Client: I'm looking at a patch of exposed strands and neighboring loops on the ubiquinol-cytochrome c reductase iron-sulfur subunit from the Nitrospinae/Tectomicrobia group, and at a nanobody modelled to cover it. What holds the two together? These are the starting sequences, each numbered sequentially from its first residue.

Target: MGEGRSEQEILLESRRKFLGQCLAVLGATALGGALYPVVQYLRPLEADKAARKVEVDLGEIPMGTAKTILYRGLPTLVINATEGVVAISAVCTHLGCIVKWQEERKMLFCPCHAARFALDGRVLGGPAPAPLEVHPVTVAGGKVMLGA

Starting nanobody: QVQLVESGGGSVQAGGSLRLSCAASGKFSSIKAMGWFRQAPGKEREGVAALGTRFRNTYYADSVKGRFTVSLDNAKNTVYLQMNSLKPEDTALYYCAAATKYSPNKLDEKYYSYWGQGTQVTVSA

Predicted structure:
């Protein structure tokens, strides 16, 4: 069966097959090499993932009180209210001062220019142009979790 | 004034999953929390999971933390309980409940005024 083919034809076929295999490997490697940095660039950083979830011990926040934490790099109040445990931005929408929880008045107060906010973030008075952002929370095992 | 209808109960093997639904009708705007409770044979009814309707905050018993997820579909006025990694100890009659007043403990049944008829969940070994 191979008698009808010259030695040069067999060698040429072997070289073409080898070159084809080499080109396929080079092509796959180049494609993989090009895709790898794109996938890595689009993948969220591990630190960013960790910063999206925050846990607070509810035992540190007696009913009616609040604790300020960092959530997504921004000051956030965790308030243990009768209406439920609430996480709300502590960054005043007027000029970015830090808002405080006023236990007696059941409201949030910005000390810089007396902006006042309800527990749902709604502006109650003062110069703030927009409500505070409210974040949903999960409560279990004596812990408050943001971002879950 | 509020009517609750549960569905989705059934039998599964340990490690399996079920999704319970609770459709609320009537004055849904008056509801401050929706809760899931369960009662196993010979045991007292216990709170499993709850959701506050104003802030969508969720509450779980320690025994189901990480396995169960409560959620709300406002468009359908329906609360769901996704139950994963089920254990034989989860076998119980599951009730949906609604509260029209805020409470300090969302898993305490005494704060819930409206109750469904219950749906059976059975988890075999």
């Amino acid at each position: 069966m191979g008698e009808g083919r010259s030695e040069q034809e067999i060698l040429l076929e072997s070289r073409r097959k080898f070159l084809g295999q080499c080109l396929a490997v080079l092509g796959a490697t180049a494609l993989g090499g090009a895709l790898y940095p794109v996938v890595q660039y689009l993948r969220p950083l591990e630190a960013d993932k960790a910063a999206r979830k925050v846990e607070v011990d509810l035992g540190e926040i007696p009913m009616g009180t609040a604790k300020t934490i960092l959530y997504r790099g921004l000051p956030t109040l965790v308030i243990n209210a009768t209406e439920g445990v609430v996480a709300i931005s502590a960054v005043c929408t007027h000029l970015g001062c830090i808002v405080k929880w006023q236990e007696e008045r059941k409201m949030l107060f910005c000390p810089c220019h007396a902006a006042r906010f309800a527990l749902d973030g709604r502006v109650l008075g003062g110069p703030a142009p927009a409500p505070l952002e409210v974040h949903p929370v999960t409560v279990a095992g004596g812990k408050v979790m943001l971002g879950a | 004034q509020v009517q609750l209808v549960e569905s989705g109960g059934g039998s599964v093997q340990a490690g399996g999953s079920l999704r319970l639904s609770c459709a609320a009708s009537g004055k849904f705007s008056s509801i401050k929390a929706m809760g899931w409770f369960r009662q196993a044979p010979g045991k007292e009814r216990e709170g499993v999971a709850a959701l506050g309707t104003r802030f969508r905050n969720t509450y779980y018993a320690d025994s189901v933390k990480g396995r169960f997820t409560v959620s709300l579909d406002n468009a359908k006025n329906t609360v769901y309980l996704q139950m994963n990694s089920l254990k034989p100890e989860d076998t119980a009659l599951y009730y949906c409940a609604a509260a029209t007043k805020y409470s300090p403990n969302k898993l305490d049944e005494k704060y819930y005024s409206y109750w469904g008829q219950g749906t059976q969940v059975t988890v075999s070994a």

Consultant: No binding has been measured here; the structures and every effect I describe are computed predictions. The target offers strand residues G84 to V86 and V137 to A140, flanked by loops holding T82, E83, L119, D120, V134 and P136. It is mostly hydrophobic, with exposed backbone and two acidic residues, E83 and D120.

The binder covers it mainly with CDR2. F55 packs against target E83, V86, L119 and D120. The N57 and Y59 side chains hydrogen-bond to the backbone of V85, and Y59 also packs on V139. T58 pairs backbone to backbone with V137 and V139 and hydrogen-bonds to T138. In the framework just beyond, Y60 packs on T138 and pairs with the V139 backbone, D62 hydrogen-bonds to the G141 backbone, and K65 lies against A140 and M145. From CDR3, Y102 packs on T82 and E83. This design is the first template; a variant replaces it only if it is predicted to bind better.

Client: Take F55K in CDR2 with K106Q in CDR3. Is that variant worth synthesizing if I want tighter binding?

Consultant: No, it is predicted to bind far worse. F55 packs across E83, V86, L119 and D120, while K106 only grazes T82 and G84. With both mutations, the model finds no bound arrangement it trusts, so there are no new contacts to read. Lysine probably cannot replace the aromatic ring against V86 and L119, though K106Q changes at the same time. The template stays.

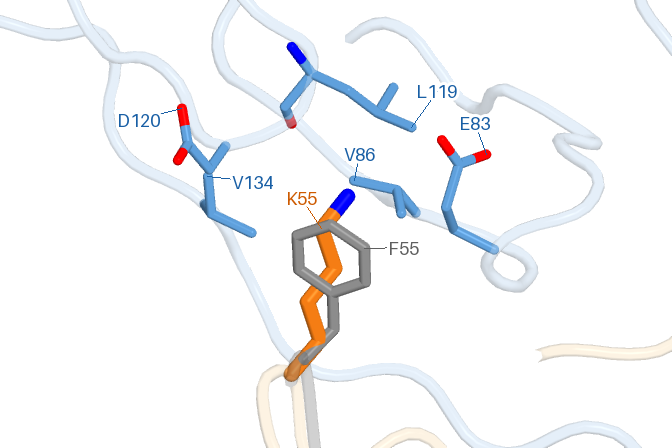
Close-up of F55K laid onto the template's pose, with the old side chain gray, the new one orange and target residues E83, V86, L119, D120 and V134 blue. Each close-up shows one of several predicted models, with close polar atoms joined by dashes; the text follows the consensus of the predictions, so the two can differ.

Client: Next, R56L in CDR2 and Y102R in CDR3. Harmful or helpful to the complex?

Consultant: Harmful, by prediction, though the complex still forms in the model. R56 has no steady target contact, and L56 only brushes P136. Y102 packs on T82 and E83; R102 keeps E83, adding a salt bridge, but loses T82. N57 gains a hydrogen bond to the V137 backbone, while Y59 loses its own to V85. The new charge pairing suits acidic E83, but apparently doesn't make up for what is lost. The template is unchanged.

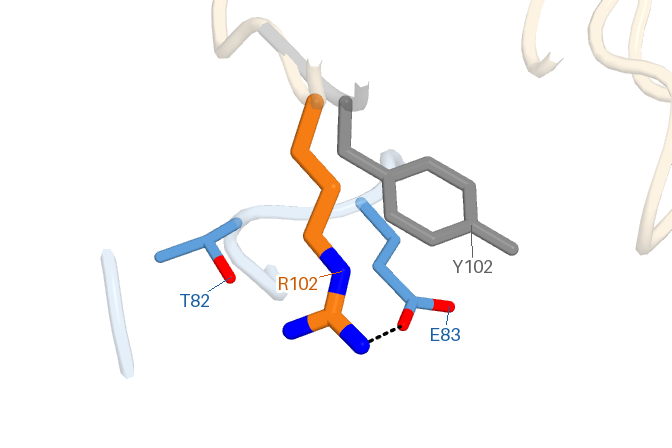
Close-up of Y102R beside target residues T82 and E83.

Client: What about Y59G in CDR2, again with Y102R? What's the effect on binding?

Consultant: Negative, and the predicted drop is large. Y59 hydrogen-bonds to the V85 backbone and packs on V139; Y102 covers T82 and E83. The model can't place this variant reliably, so R102's salt bridge can't be assumed here. Glycine has no side chain to do Y59's work, which is a likely cause, but the two mutations aren't separated. The template holds.

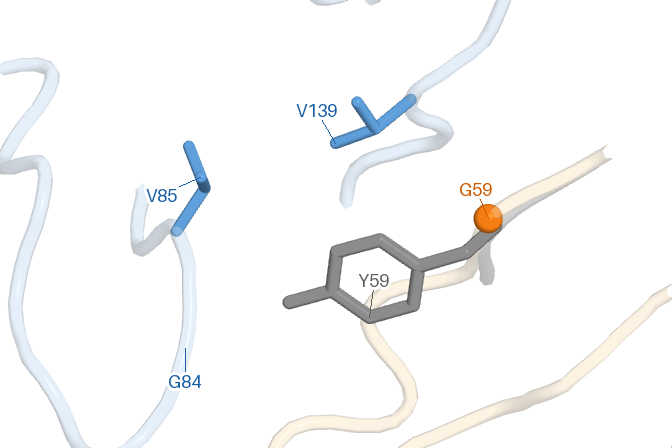
Close-up of Y59G laid onto the template's pose, with target residues G84, V85 and V139.

Client: Y59F keeps the ring. Combined with S103G in CDR3, does it weaken binding?

Consultant: Yes, it is predicted to, and by a lot. Y59 bonds to the V85 backbone and rests on V139, whereas S103 makes only slight contact with T82. No dependable complex is predicted for the pair. Phenylalanine lacks the hydroxyl needed for the hydrogen bond to V85, so that loss may matter, though S103G could contribute. We keep the template.

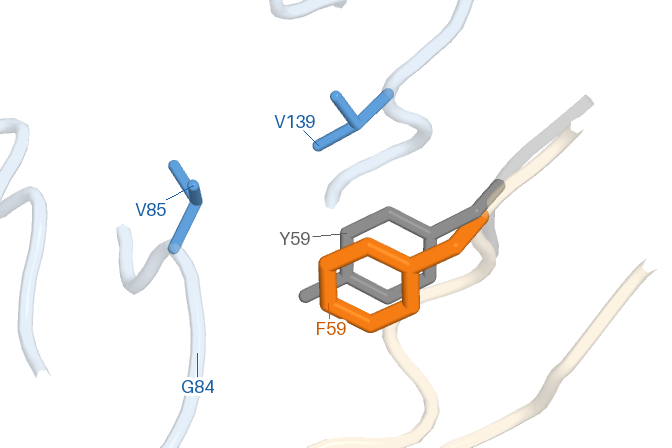
Close-up of Y59F with target residues G84, V85 and V139.

Client: And a polar replacement, Y59N, with S103R? Is that variant worth synthesizing?

Consultant: No, much weaker binding is expected. The starting contacts are the same: Y59 on V85 and V139, S103 lightly on T82. Again the modelled complex is too uncertain to show what N59 or R103 would touch. Asparagine is polar but has no aromatic ring to cover V139, a plausible reason that S103R leaves unproven. The template remains.

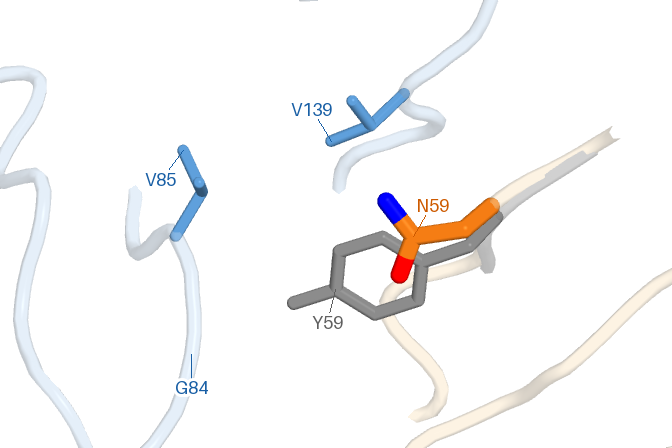
Close-up of Y59N laid onto the template's pose, with target residues G84, V85 and V139.

Client: Moving along CDR2, is N57I, paired with Y102Q in CDR3, harmful or helpful?

Consultant: Harmful, with a large predicted loss. N57 hydrogen-bonds to the V85 backbone, and Y102 packs on T82 and E83. Neither replacement can be given reliable contacts, because the complex itself isn't predicted with confidence. I57 cannot make a side-chain hydrogen bond and Q102 has no ring, but nothing here shows which change matters. The template doesn't move.

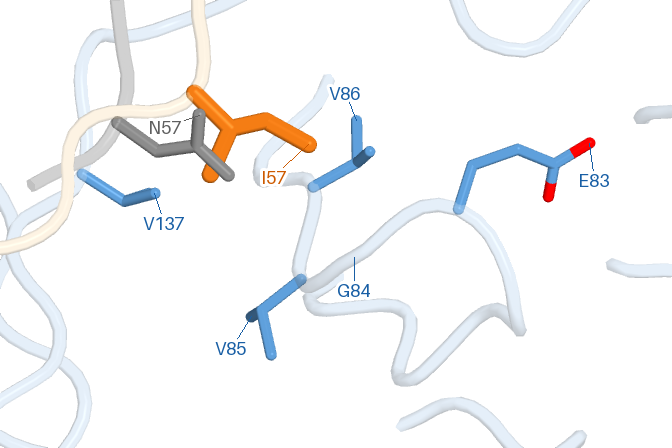
Close-up of N57I with target residues E83, G84, V85, V86 and V137.

Client: Now three CDR2 mutations at once: R54K, N57W and Y59R. What do they do to binding?

Consultant: Negative, and severely so in the prediction. R54 touches E83 only lightly, while N57 and Y59 both hydrogen-bond to the V85 backbone and Y59 packs on V139. The variant yields no binding arrangement worth interpreting. R54K at least preserves the positive charge, so the larger changes at 57 and 59 are the likelier culprits, but they can't be told apart. The template stands.

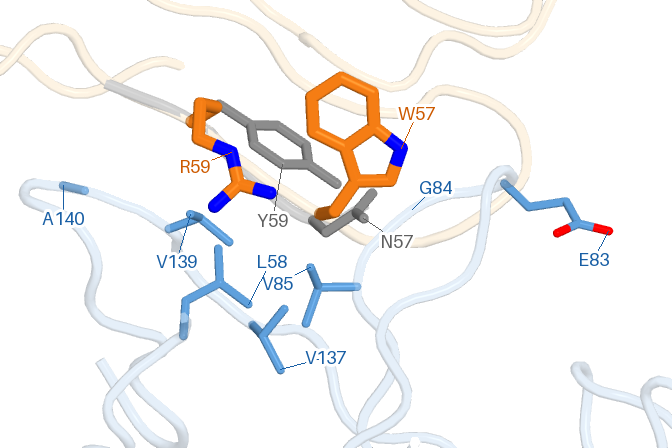
Close-up of Y59R and N57W laid onto the template's pose, with target residues L58, E83, G84, V85, V137, V139 and A140.

Client: Does N57A in CDR2, together with N105D in CDR3, weaken binding?

Consultant: No, it is predicted to strengthen it greatly. N57 loses its hydrogen bond to the V85 backbone, and A57 sits lightly against V85 and V137. Neither N105 nor D105 has a steady target contact. F55 additionally packs on G84. The N57 hydrogen bond therefore looks dispensable, so its loss alone is a poor explanation for the N57I result. The contacts don't account for so large a gain, and the two mutations share the credit. Both enter the template.

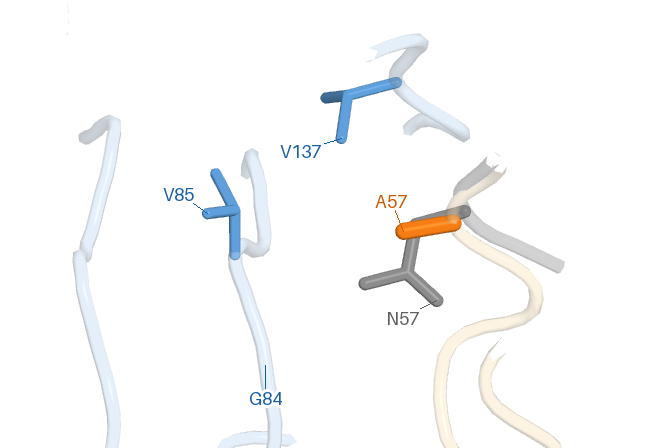
Close-up of N57A with target residues G84, V85 and V137.

Client: On that template, F55L and R56P, neighbors in CDR2. Worth synthesizing?

Consultant: Yes, likely; the predicted binding is better. F55 packs on E83, G84, V86 and L119; L55 covers E83, V86 and D120. R56 has no steady contact, but P56 packs on V134 and P136, and its backbone pairs with that of V137. K106 gains a hydrogen bond to the T82 backbone. On the other side, R54 loses its packing and salt bridge with E83, and K65 loses M145. Proline's nonpolar surface suits V134 and P136, which may help, though F55L isn't isolated. Both mutations are carried forward.

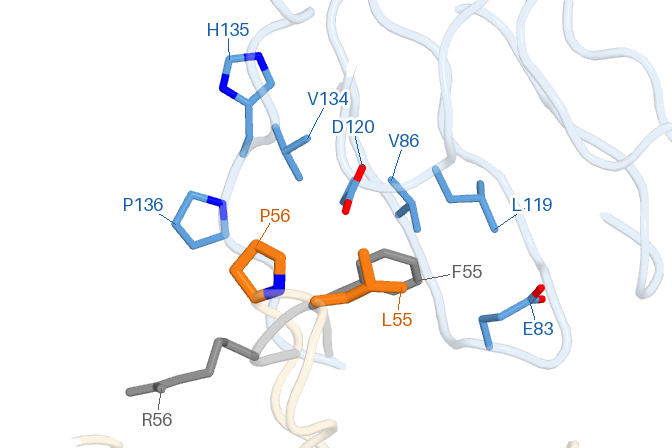
Close-up of F55L and R56P with target residues E83, V86, L119, D120, V134, H135 and P136.

Client: Over in CDR3, S103R with K106S. Harmful or helpful?

Consultant: Harmful, on the model's estimate. S103 touches T82 only lightly, and R103 does little more against T82 and G84. K106 hydrogen-bonds to the T82 backbone, whereas S106 has no steady contact. P104 newly packs on M63, evidently without making up the difference. Serine is much shorter than lysine and probably can't reach T82, though S103R may also play a part. The template is kept.

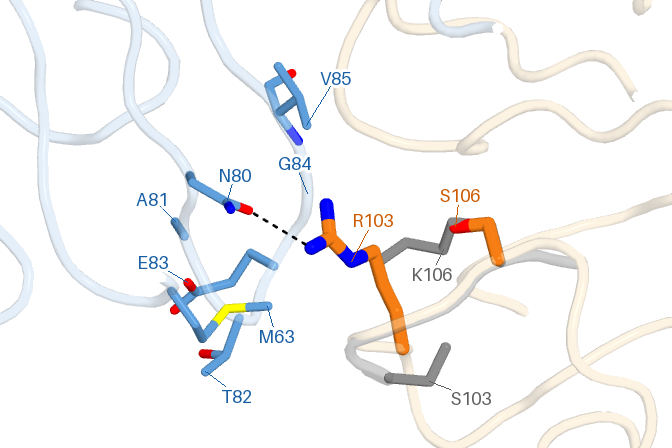
Close-up of S103R and K106S with target residues M63, N80, A81, T82, E83, G84 and V85.

Client: L55V in CDR2 with Y102N in CDR3: the effect on binding?

Consultant: Negative, with a steep predicted fall. L55 packs on E83, V86 and D120; V55 trades D120 for G84. Y102 packs on T82 and E83, but N102 keeps only T82. P56 also loses its packing on P136. Both new side chains are smaller, which probably thins the interface, but the shares of the two mutations are unknown. The template is retained.

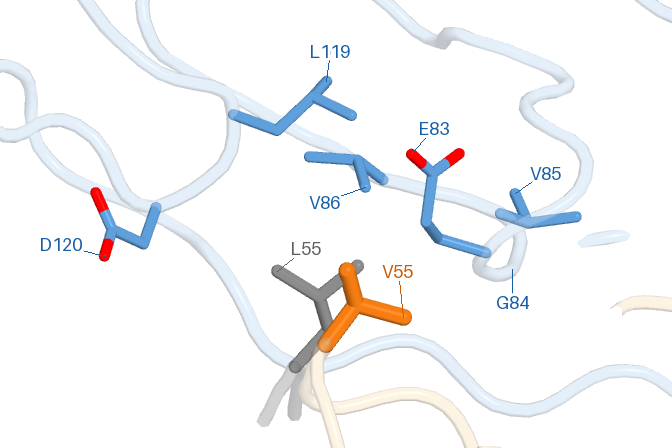
Close-up of L55V with target residues E83, G84, V85, V86, L119 and D120.

Client: Now G52L and L55F in CDR2, plus T100I in CDR3. Does this variant weaken binding?

Consultant: No, it is predicted to strengthen it. G52 has no steady contact, and L52 lightly touches E83 and G84. F55, restored, adds L119 to the E83, V86 and D120 surface that L55 covers. Residue 100 has no steady target contact before or after. K106 shifts its hydrogen bond from the T82 backbone to that of E83, and Y102 no longer packs on T82. The wider aromatic contact is a reasonable explanation, but the three mutations aren't separated. All three join the template.

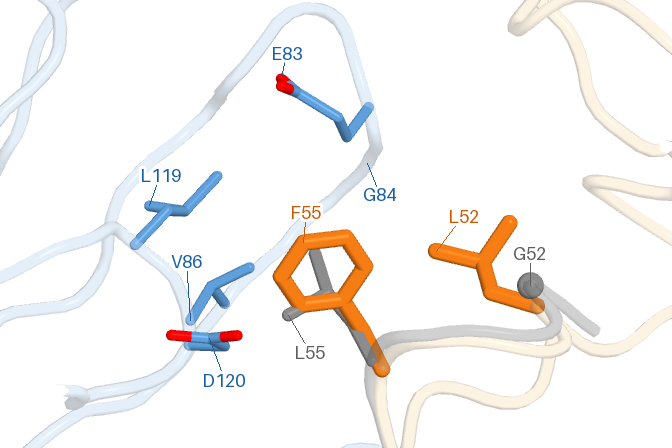
Close-up of L55F and G52L with target residues E83, G84, V86, L119 and D120.

Client: Would A57F in CDR2 with Y102F in CDR3 be worth synthesizing?

Consultant: No, it probably binds far worse, according to the prediction. A57 sits lightly by V85 and V137, and Y102 packs on E83. With both changed, the computed complex becomes unreliable. Phenylalanine is far bulkier than alanine and may not fit beside those valines, but Y102F is a second possible cause. The template carries on as it is.

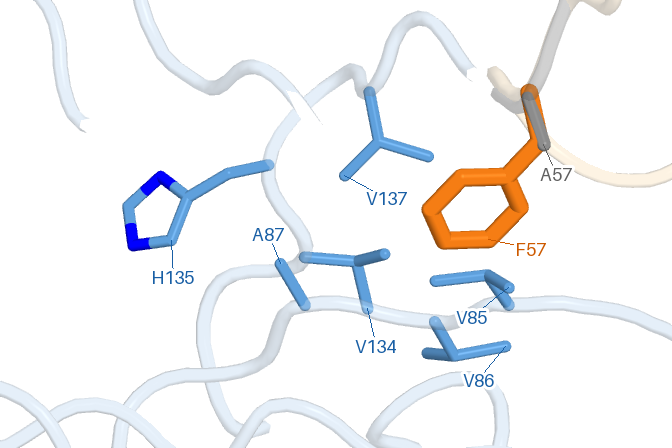
Close-up of A57F laid onto the template's pose, with target residues V85, V86, A87, V134, H135 and V137.

Client: Is L52N in CDR2, with S103L and K106N in CDR3, harmful or helpful?

Consultant: Harmful, and strongly so as modelled. L52 only skims E83 and G84, while N52 hydrogen-bonds to the E83 backbone. K106 makes a hydrogen bond to that same backbone, but N106 has no steady contact. Residue 103 touches T82 lightly either way. One hydrogen bond appears as another goes, so the contacts don't explain such a large drop. The template survives.

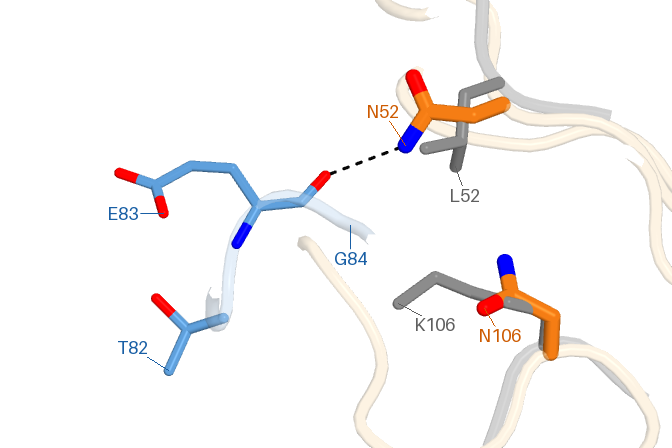
Close-up of L52N and K106N with target residues T82, E83 and G84.

Client: Three in CDR2: P56V, A57P and Y59L. The effect?

Consultant: Negative, by a wide predicted margin. P56 packs on V134 and P136 and pairs with the V137 backbone; A57 lies lightly on V85 and V137; Y59 bonds to the V85 backbone and packs on V139. None of these contacts can be traced in the variant, whose bound structure is too uncertain. Leucine can't form Y59's side-chain hydrogen bond, one likely factor among three changes. The template stays put.

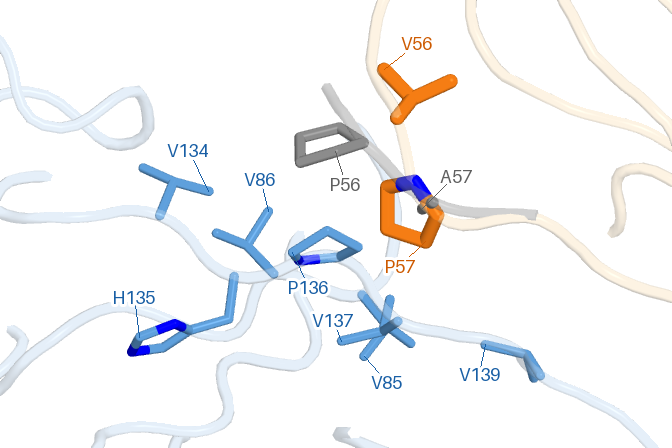
Close-up of P56V and A57P laid onto the template's pose, with target residues V85, V86, V134, H135, P136, V137 and V139.

Client: Does P56D with A57Y, both in CDR2, weaken binding?

Consultant: Yes, the prediction is for much weaker binding. P56 contributes its packing on V134 and P136 and its backbone pairing with V137, and A57 makes light contact with V85 and V137. The model settles on no credible placement for D56 or Y57. A charged aspartate is a poor match for V134 and P136, a likely problem, though bulky Y57 arrives with it. Neither mutation is adopted.

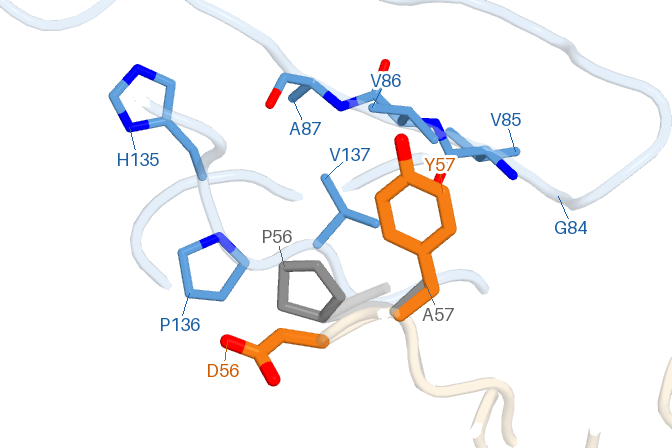
Close-up of A57Y and P56D laid onto the template's pose, with target residues G84, V85, V86, A87, H135, P136 and V137.

Client: L52P in CDR2 and S103F in CDR3: worth synthesizing for tighter binding?

Consultant: Probably not; predicted binding is about the same. L52 lightly touches E83 and G84, and P52 only E83. S103 grazes T82, while F103 pairs with it backbone to backbone. Y102 regains packing on T82, and K106 moves its hydrogen bond from the E83 backbone to that of T82. These gains and losses may roughly cancel. The template is not replaced.

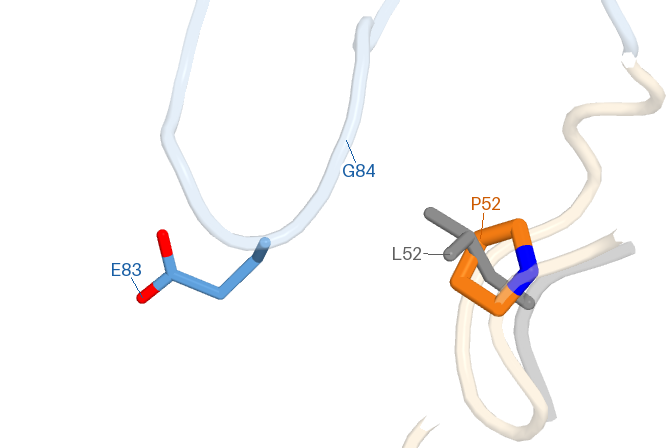
Close-up of L52P with target residues E83 and G84.

Client: And F55I with Y59R, both in CDR2: harmful or helpful?

Consultant: Harmful, with a large predicted loss. F55 packs on E83, V86, L119 and D120; Y59 bonds to the V85 backbone and packs on V139. The variant gives no trustworthy picture of I55 or R59 at the interface. Isoleucine is hydrophobic but not aromatic, and arginine puts a charge near V139; either could be responsible. The template remains in place.

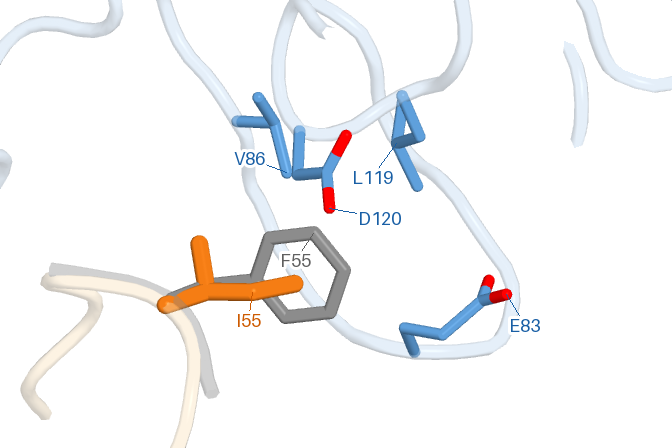
Close-up of F55I laid onto the template's pose, with target residues E83, V86, L119 and D120.

Client: So which design comes out best?

Consultant: The current template, which carries G52L, R56P, N57A, T100I and N105D relative to the start, with F55 back in place. It is predicted to bind far better than the starting nanobody.

Best design: QVQLVESGGGSVQAGGSLRLSCAASGKFSSIKAMGWFRQAPGKEREGVAALLTRFPATYYADSVKGRFTVSLDNAKNTVYLQMNSLKPEDTALYYCAAAIKYSPDKLDEKYYSYWGQGTQVTVSA

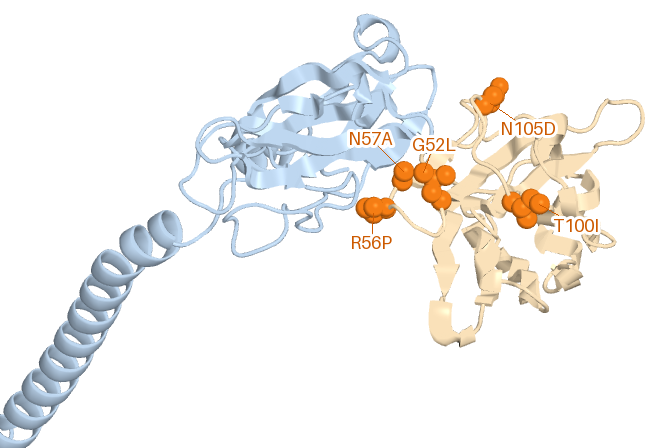
The whole final complex, with the target pale blue, the binder pale orange and the side chains that differ from the start shown as orange spheres.

Client: What does this target want from a binder, then?

Consultant: The predictions favor a CDR2 that fits closely along the strands. At 55, they favor phenylalanine over V86 and L119; leucine also appears in an improved variant, while lysine, valine and isoleucine appear only in much weaker ones. At 56, proline suits V134 and P136. At 57, small alanine is favored; isoleucine, tryptophan, phenylalanine, proline and tyrosine all occur in heavily weakened variants. At 59, keep tyrosine, which combines a ring with a hydrogen bond to V85: every variant that replaces it falls far behind. None of these losses isolates a single mutation, so they are strong hints, not proof.

In CDR3, tyrosine at 102 and lysine at 106 look worth keeping near T82 and E83, though every replacement there also came with other changes. Position 52 seems to accept leucine or proline. T58, Y60, D62 and K65 keep contacts with the strands and G141 but are never varied, so their importance is untested. The contributions of T100I and N105D, which touch nothing steadily, remain unexplained.

What to avoid, on these predictions, is bulk at 57, charge at 55 or 56, and any trade of Y59 for a single new contact elsewhere.